# Mutating a minibinder against a CGGC domain-containing protein

The target was a CGGC domain-containing protein from Desulfatibacillum.

Target sequence: MEKIGIIRCEKNETTCPLVGCIKPIAGKAQAYKDYEDPQLMGVFTCRCPGDNVVELAGIMKKKGIEFIHFPTCLFSTKTEDGWASEPGGFCGKLPELMKAVHEATGLPVVAGTGHLPKGHIVEVVK

Starting binder sequence: GSYEIEYLIEAETKSELARQLRIVAEKVGVPEKKARIAINSFLNSAKSDEEMKELMASKEALGELISLFSEYGVKMEPLAKGRLRLTVVQN

Here is the predicted structure of the unmutated complex.
């Protein structure tokens, strides 16, 4: 059983209930398809520019979370033609946040959840 | 400290695989011309997108690509039909 944490962004906190990020966990789909039995164990909100992220990710680690995911919308945008990596998402520092979370926790940190753009290359810092 | 970045490739067509491998090659520092030659060599060995996906599961079929990426510090591993993992160590 893989214990999953999600670090969502404050920028869409009032408009997105995370169904697209969470529903694929049960189906082992999208960014979760290589897990054997993924279970969501925690979620918190990154407060831009992310000063709260390292401390809270540390708590996730201490509480037994084993894999940390950042949502797809941080690096992709929904367009009329579907989800696309160009021109990017609403997080301008996602690589730095992923590195910081991995450095603080030792955990694998995955860029992606649901609605990955077609042909998207999932990146994992581990 | 050092850490790894994994790039998880999944491709249904030759065009998709070529694009994804060129993107990773650029990110990890494999020269564009060397990447293009090795990618085209692999793609030309497959008679269809379906055969390409089967060959992506074979270390033997990927030999030139594995060797090229290894030269630049990148480990390429077949995961399944149509799926590869590329891993690079960062400092």
């Amino acid at each position: 059983m893989e214990k999953i944490g999600i670090i969502r962004c404050e920028k869409n906190e009032t408009t997105c209930p995370l169904v697209g990020c969470i529903k694929p966990i049960a189906g082992k789909a999208q960014a979760y398809k290589d897990y054997e039995d993924p279970q969501l164990m925690g979620v918190f909100t990154c407060r831009c520019p992310g000063d709260n992220v390292v401390e809270l990710a540390g708590i996730m680690k201490k509480k037994g979370i084993e894999f940390i995911h950042f949502p797809t919308c941080l690096f992709s945008t929904k367009t009329e033609d579907g989800w696309a990596s160009e021109p990017g998402g609403f997080c301008g520092k996602l690589p730095e946040l992923m590195k910081a979370v991995h450095e603080a926790t030792g955990l694998p940190v995955v860029a992606g959840t649901g609605h990955l753009p077609k042909g998207h290359i999932v990146e994992v810092v581990k | 400290g050092s850490y790894e970045i994994e790039y998880l490739i999944e491709a249904e067509t030759k065009s998709e695989l070529a694009r994804q491998l060129r993107i990773v090659a650029e990110k990890v520092g494999v020269p564009e011309k060397k990447a293009r030659i090795a990618i085209n060599s692999f793609l030309n060995s497959a008679k269809s997108d379906e055969e390409m996906k089967e060959l992506m599961a074979s270390k033997e079929a990927l030999g030139e690509l594995i060797s090229l990426f290894s030269e630049y510090g990148v480990k390429m591993e077949p995961l399944a039909k149509g799926r590869l993992r590329l891993t690079v160590v960062q400092n």

None of these binders was made or tested; all structures and outcomes were computed.

## Trial 1: glutamate 10 to threonine, valine 74 to threonine, glutamine 90 to lysine

Together, these mutations gave a predicted gain in binding over the starting design. Glu10, on the binder's first strand, had formed a salt bridge with target Lys33, and the shorter, neutral threonine made a hydrogen bond to the same lysine. Binder positions 74, in a loop, and 90, on the third strand, had no lasting contact with the target before or after. Only Thr10 touched the target, but that did not prove it responsible. All three mutations were carried forward, making this variant the incumbent, the best design so far.

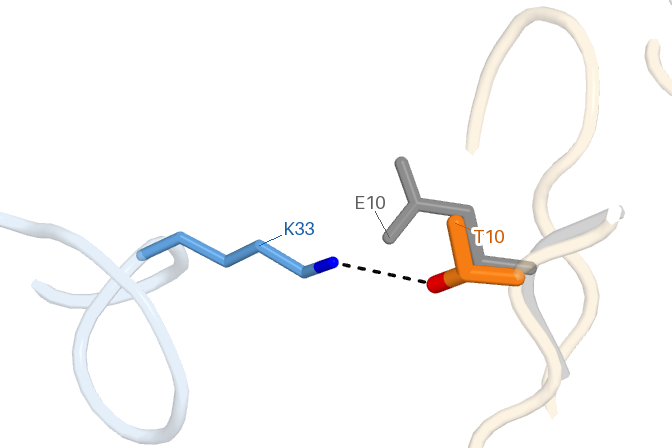
Glutamate 10 to threonine beside target Lys33, with the old side chain gray, the new one orange and target residues blue. Here and below, any dashes link polar atoms that lie close in one sampled model; only those that persist from model to model count as bonds in the text.

## Trial 2: tyrosine 3 to tryptophan, leucine 8 to histidine, arginine 83 to lysine

The prediction placed this variant far below the incumbent. On the first strand, Trp3 lay against target Lys99 and Val125, as tyrosine had. His8 kept the backbone hydrogen bond to target Val122, but its side chain shifted from that valine to Val124, which binder Glu6 stopped touching. On the third strand, Lys83 retained the salt bridge to target Asp34 and stayed near the like-charged Lys33, though without arginine's close fit against it. A polar histidine may have suited the valines poorly, but the mutations were not tried separately.

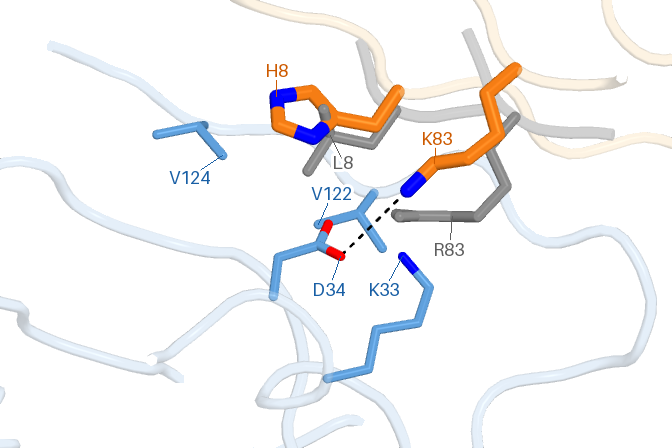
Leucine 8 to histidine and arginine 83 to lysine, with target Lys33, Asp34, Val122 and Val124.

## Trial 3: glutamate 4 to histidine, glutamate 16 to lysine, arginine 19 to valine

These mutations were predicted to destabilize the complex severely. His4 preserved the first strand's backbone hydrogen bond and side-chain contact with target Lys126. On the first helix, Glu16 had only grazed target Lys118, and Lys16 grazed both Lys118 and Gly119, bringing like charges together. Val19 could not replace arginine's hydrogen bond to the backbone of target Gly119, and binder Glu6 lost contact with target Val124. Repulsion and the missing bond were both plausible costs.

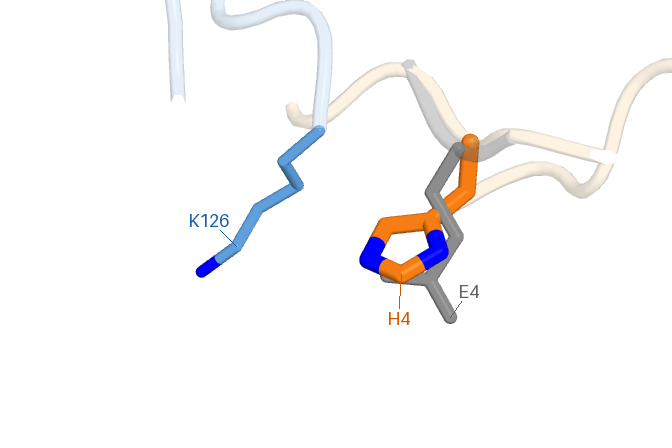
Glutamate 4 to histidine beside target Lys126.

## Trial 4: tyrosine 3 to serine, leucine 8 to isoleucine, arginine 19 to alanine

In the model, this variant seemed to bind much less strongly than the incumbent. Serine gave up the tyrosine ring's contacts with target Lys99 and Val125 and merely brushed His102 and Lys126. Ile8 reproduced leucine's contacts with target Val122, while Ala19 lost the hydrogen bond to target Gly119. The two shortened side chains were the likelier causes, since each removed an interaction.

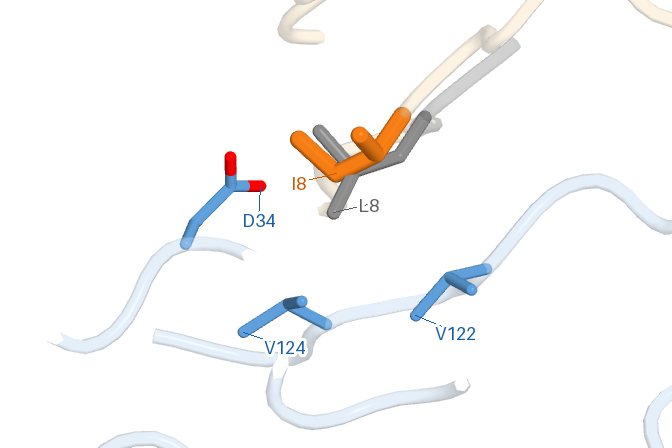
Leucine 8 to isoleucine, with target Asp34, Val122 and Val124.

## Trial 5: tyrosine 3 to histidine, lysine 27 to glutamate, arginine 83 to glutamine

Predicted binding fell sharply relative to the incumbent. The variant could not be placed reliably on the target, so only the old contacts offered clues. Lys27, on the binder's first helix, had formed a salt bridge with target Glu123, and glutamate would set one acid against another. Neutral Gln83 could not keep the salt bridge to target Asp34, and His3 offered Lys99 and Val125 a smaller, more polar ring. Any of these could have contributed.

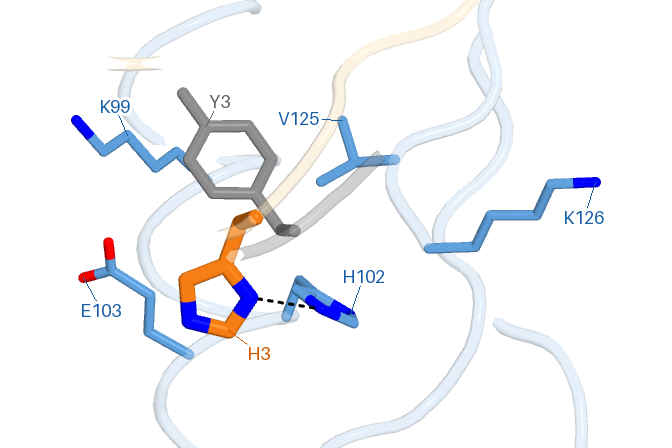
Tyrosine 3 to histidine, with target Lys99, His102, Glu103, Val125 and Lys126.

## Trial 6: isoleucine 5 to arginine, glutamate 6 to tyrosine, leucine 8 to phenylalanine

This combination ranked far below the incumbent in predicted binding, and its position on the target was uncertain. All three sites lay on the binder's first strand. Ile5 had only skimmed target Val124, but Glu6 and Leu8 had paired through their backbones with Val124 and Val122 and rested their side chains against them. Tyr6 could not maintain glutamate's salt bridge with target Lys126, and three bulkier side chains may have disturbed the strand pairing.

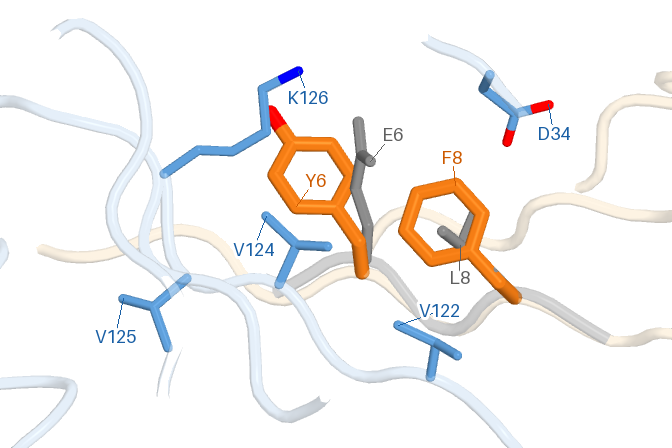
Glutamate 6 to tyrosine and leucine 8 to phenylalanine, laid onto the earlier design's pose, with target Asp34, Val122, Val124, Val125 and Lys126.

## Trial 7: glutamine 20 to glutamate

This single mutation was predicted to destabilize the complex greatly, leaving no dependable binding arrangement. Gln20, on the binder's first helix, had nestled against target Gly119 and Ile121. Glutamate has nearly the same shape, so its charge was the likely problem. Burying a carboxylate against glycine and isoleucine would strip away its water without supplying a positive partner.

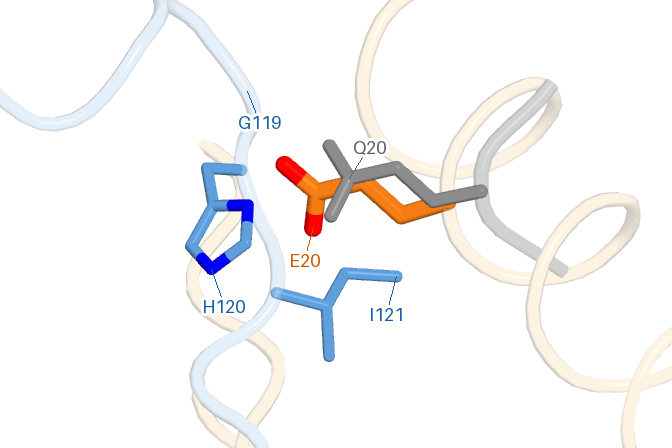
Glutamine 20 to glutamate, with target Gly119, His120 and Ile121.

## Trial 8: glutamine 20 to tyrosine

The tyrosine variant also appeared, by prediction, to bind far less strongly than the incumbent. No trustworthy arrangement replaced glutamine's contacts with target Gly119 and Ile121. Tyrosine is uncharged, so this result suggested a second constraint: a long, rigid ring may not fit where the binder's helix meets the target.

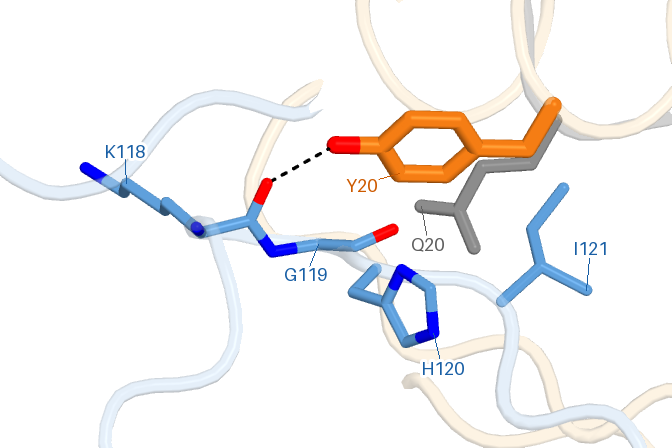
Glutamine 20 to tyrosine, with target Lys118, Gly119, His120 and Ile121.

## Trial 9: tyrosine 7 to tryptophan, arginine 19 to glutamine, lysine 27 to tyrosine

The computed result was a large loss relative to the incumbent, with the binder's placement unresolved. Tyr7, on the first strand, had lain against target Ile121 and Glu123, where tryptophan would need more room. On the helix, Gln19 might not reach the target Gly119 backbone as arginine had, and Tyr27 could not form a salt bridge with Glu123. The loss could not be assigned to any one mutation.

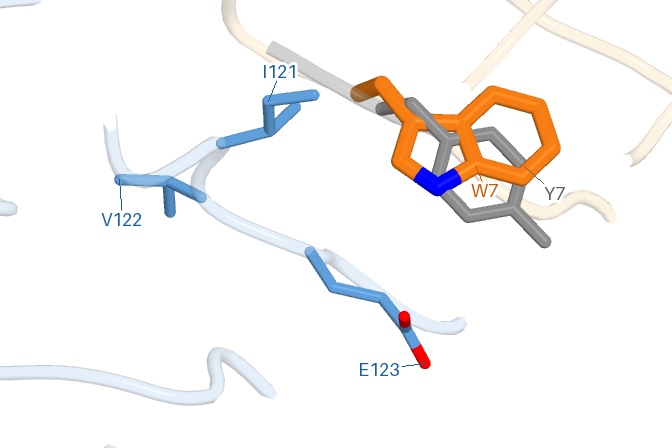
Tyrosine 7 to tryptophan, with target Ile121, Val122 and Glu123.

## Trial 10: glutamate 16 to glutamine

Modelled binding placed this variant above the incumbent. Glu16, on the first helix, had formed a salt bridge with target Lys118 in the starting design, but only grazed it in the incumbent. Gln16 lightly touched both Lys118 and Gly119, a difference too small to explain the gain. Perhaps a neutral amide was easier to accommodate by this loop than a poorly paired charge. Gln16 was carried forward in the new incumbent.

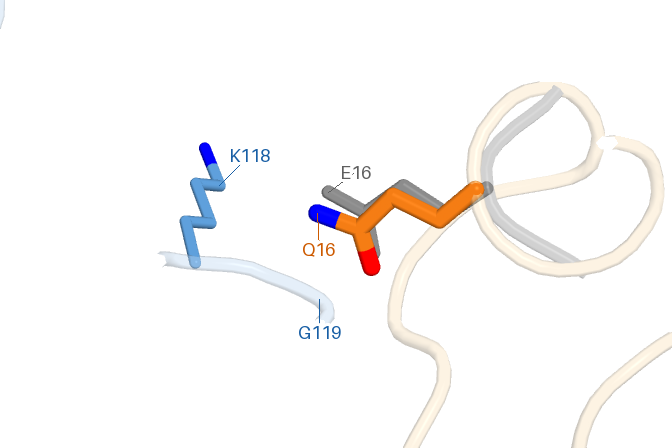
Glutamate 16 to glutamine, with target Lys118 and Gly119.

## Trial 11: glutamate 4 to leucine, glutamate 6 to arginine, isoleucine 23 to leucine

These mutations strongly destabilized the predicted complex, and the binder found no reliable position. Both binder glutamates had contacted target Lys126, Glu6 through a salt bridge. The mutations removed both negative charges and introduced a positive one, probably turning attraction into repulsion. Leu23 also changed the branching of a helix side chain that had leaned on target Ile121, with unknown effect.

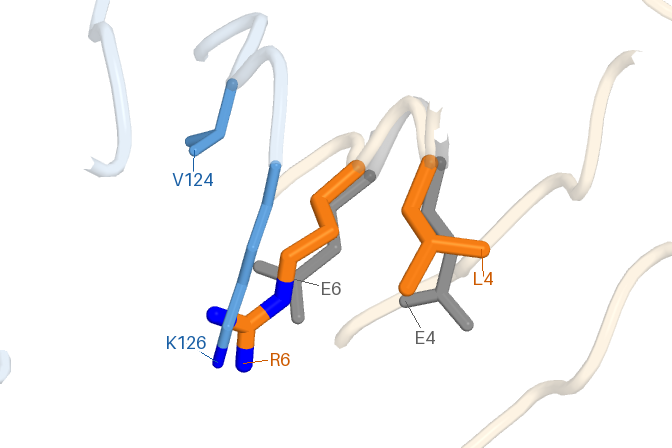
Glutamate 6 to arginine and glutamate 4 to leucine, with target Val124 and Lys126.

## Trial 12: glutamate 4 to proline

The proline variant was expected to bind much less strongly than the incumbent. Yet Pro4 kept the backbone hydrogen bond and side-chain contact with target Lys126, and binder Leu8 gained a contact with target Val124. The contacts did not explain the loss. Proline restricts the backbone and lacks an amide hydrogen, so it may have strained the strand, and it also removed a negative charge near the lysine.

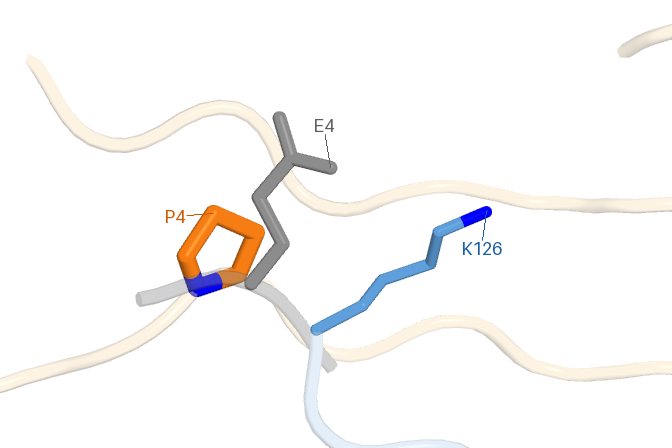
Glutamate 4 to proline beside target Lys126.

## Trial 13: tyrosine 7 to lysine

This mutation brought a predicted loss in binding relative to the incumbent. Lys7 still touched target Ile121 and replaced tyrosine's snug contact with Glu123 by a salt bridge. Meanwhile, binder Val24 lost its contact with Ile121. The new charge pair apparently did not compensate for the broad ring, which may have helped organize the nonpolar cluster around that isoleucine.

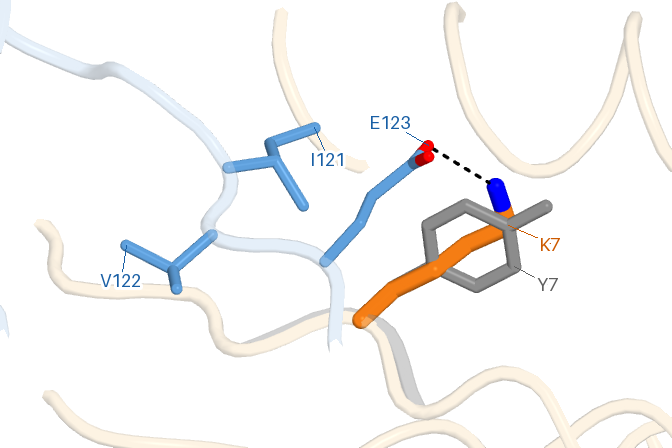
Tyrosine 7 to lysine, with target Ile121, Val122 and Glu123.

## Trial 14: glutamine 20 to leucine

Leucine ranked above the incumbent in predicted binding. In the incumbent, Gln20 had touched target Gly119 and Ile121 and hydrogen-bonded to the Gly119 backbone. Leu20 gave up that bond but fitted against Gly119, His120 and Ile121.

The binder's first strand adjusted too. Thr10 gained a backbone hydrogen bond and side-chain contact with target His120, and Ile5 met target Glu123, while Glu6 lost contact with target Val124 and Ile9 with target Ile121. A compact hydrophobic side chain seemed to suit this site and to let the strand pairing extend. The variant became the incumbent.

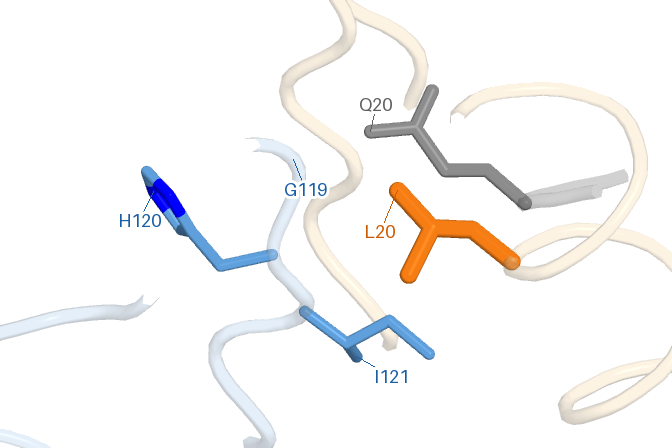
Glutamine 20 to leucine, with target Gly119, His120 and Ile121.

## Trial 15: leucine 20 to histidine

Histidine was predicted to destabilize the complex relative to the incumbent. It touched the same target residues as leucine, Gly119, His120 and Ile121, and binder Glu12 gained a contact with target Lys118. The contacts alone therefore did not account for the decline. A flat, polar ring probably matched this surface less well than leucine did.

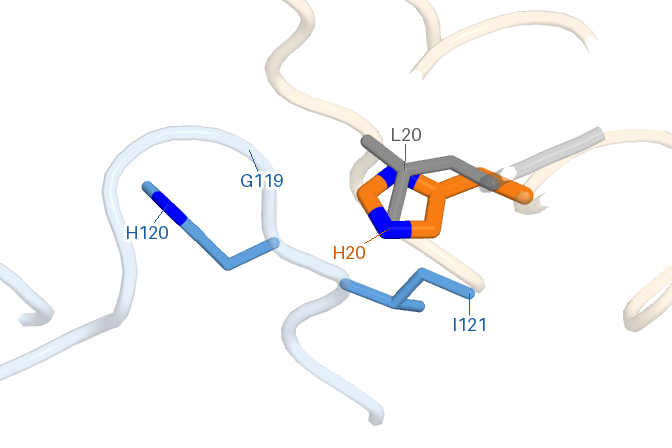
Leucine 20 to histidine, with target Gly119, His120 and Ile121.

## Trial 16: leucine 20 to phenylalanine, valine 24 to aspartate, arginine 83 to phenylalanine

This variant appeared in the calculation to bind far less strongly than the incumbent, and had no well-defined placement. Phe20 put a large ring where leucine had fitted against target Gly119, His120 and Ile121. Asp24 introduced a charge where valine had brushed Ile121, and Phe83 could not form a salt bridge with target Asp34. Each was a plausible liability, but none was isolated.

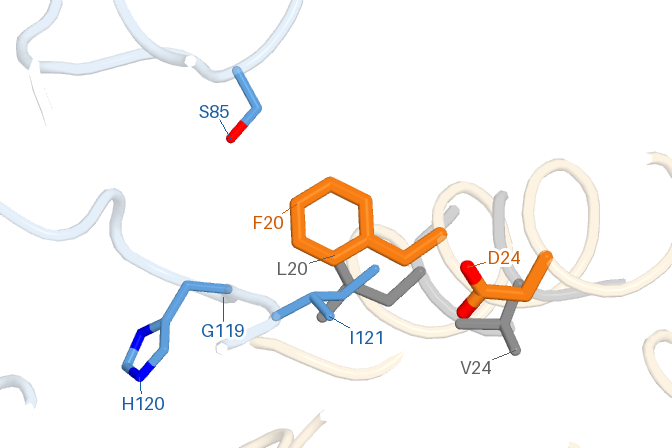
Leucine 20 to phenylalanine and valine 24 to aspartate, laid onto the earlier design's pose, with target Ser85, Gly119, His120 and Ile121.

## The final design

The best design came from trial 14 and carried Thr10, Gln16, Leu20, Thr74 and Lys90. Its predicted binding was far better than that of the starting design, and its interface was modelled with confidence.

Final binder sequence: GSYEIEYLITAETKSQLARLLRIVAEKVGVPEKKARIAINSFLNSAKSDEEMKELMASKEALGELISLFSEYGTKMEPLAKGRLRLTVVKN

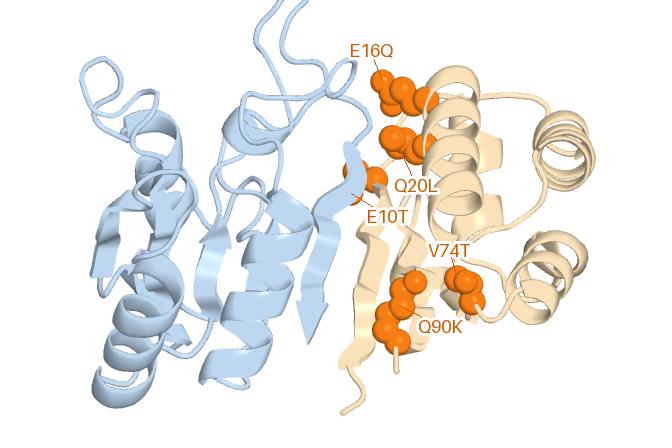
The whole final complex, with the target pale blue, the binder pale orange and the side chains that differ from the start as orange spheres.

## What this target wants from a binder

The predictions favored a binder strand paired with the target's last strand, with the backbones of binder residues 4, 6, 8 and 10 bonded to target Lys126, Val124, Val122 and His120. Around target Ile121, they favored the ring of binder Tyr7, nonpolar Ile23 and, most clearly, a compact hydrophobic leucine at position 20. Neutral glutamine was preferred to glutamate at binder position 16, beside target Gly119.

The best design also kept aromatic Tyr3 against target Lys99 and Val125, aliphatic Leu8 against Val122, polar Thr10 bonded to Lys33, acidic Glu6 paired with Lys126 and basic Arg83 paired with Asp34. These preferences were less certain, because those positions changed only alongside others. The same caution applied to binder Arg19 and Lys27: every variant replacing them fared poorly, yet neither made a steady contact in the final model.

The clearest things to avoid, according to the predictions, were glutamate, tyrosine or histidine at binder position 20, proline at position 4, and trading the ring at position 7 for lysine, even with a salt bridge in return.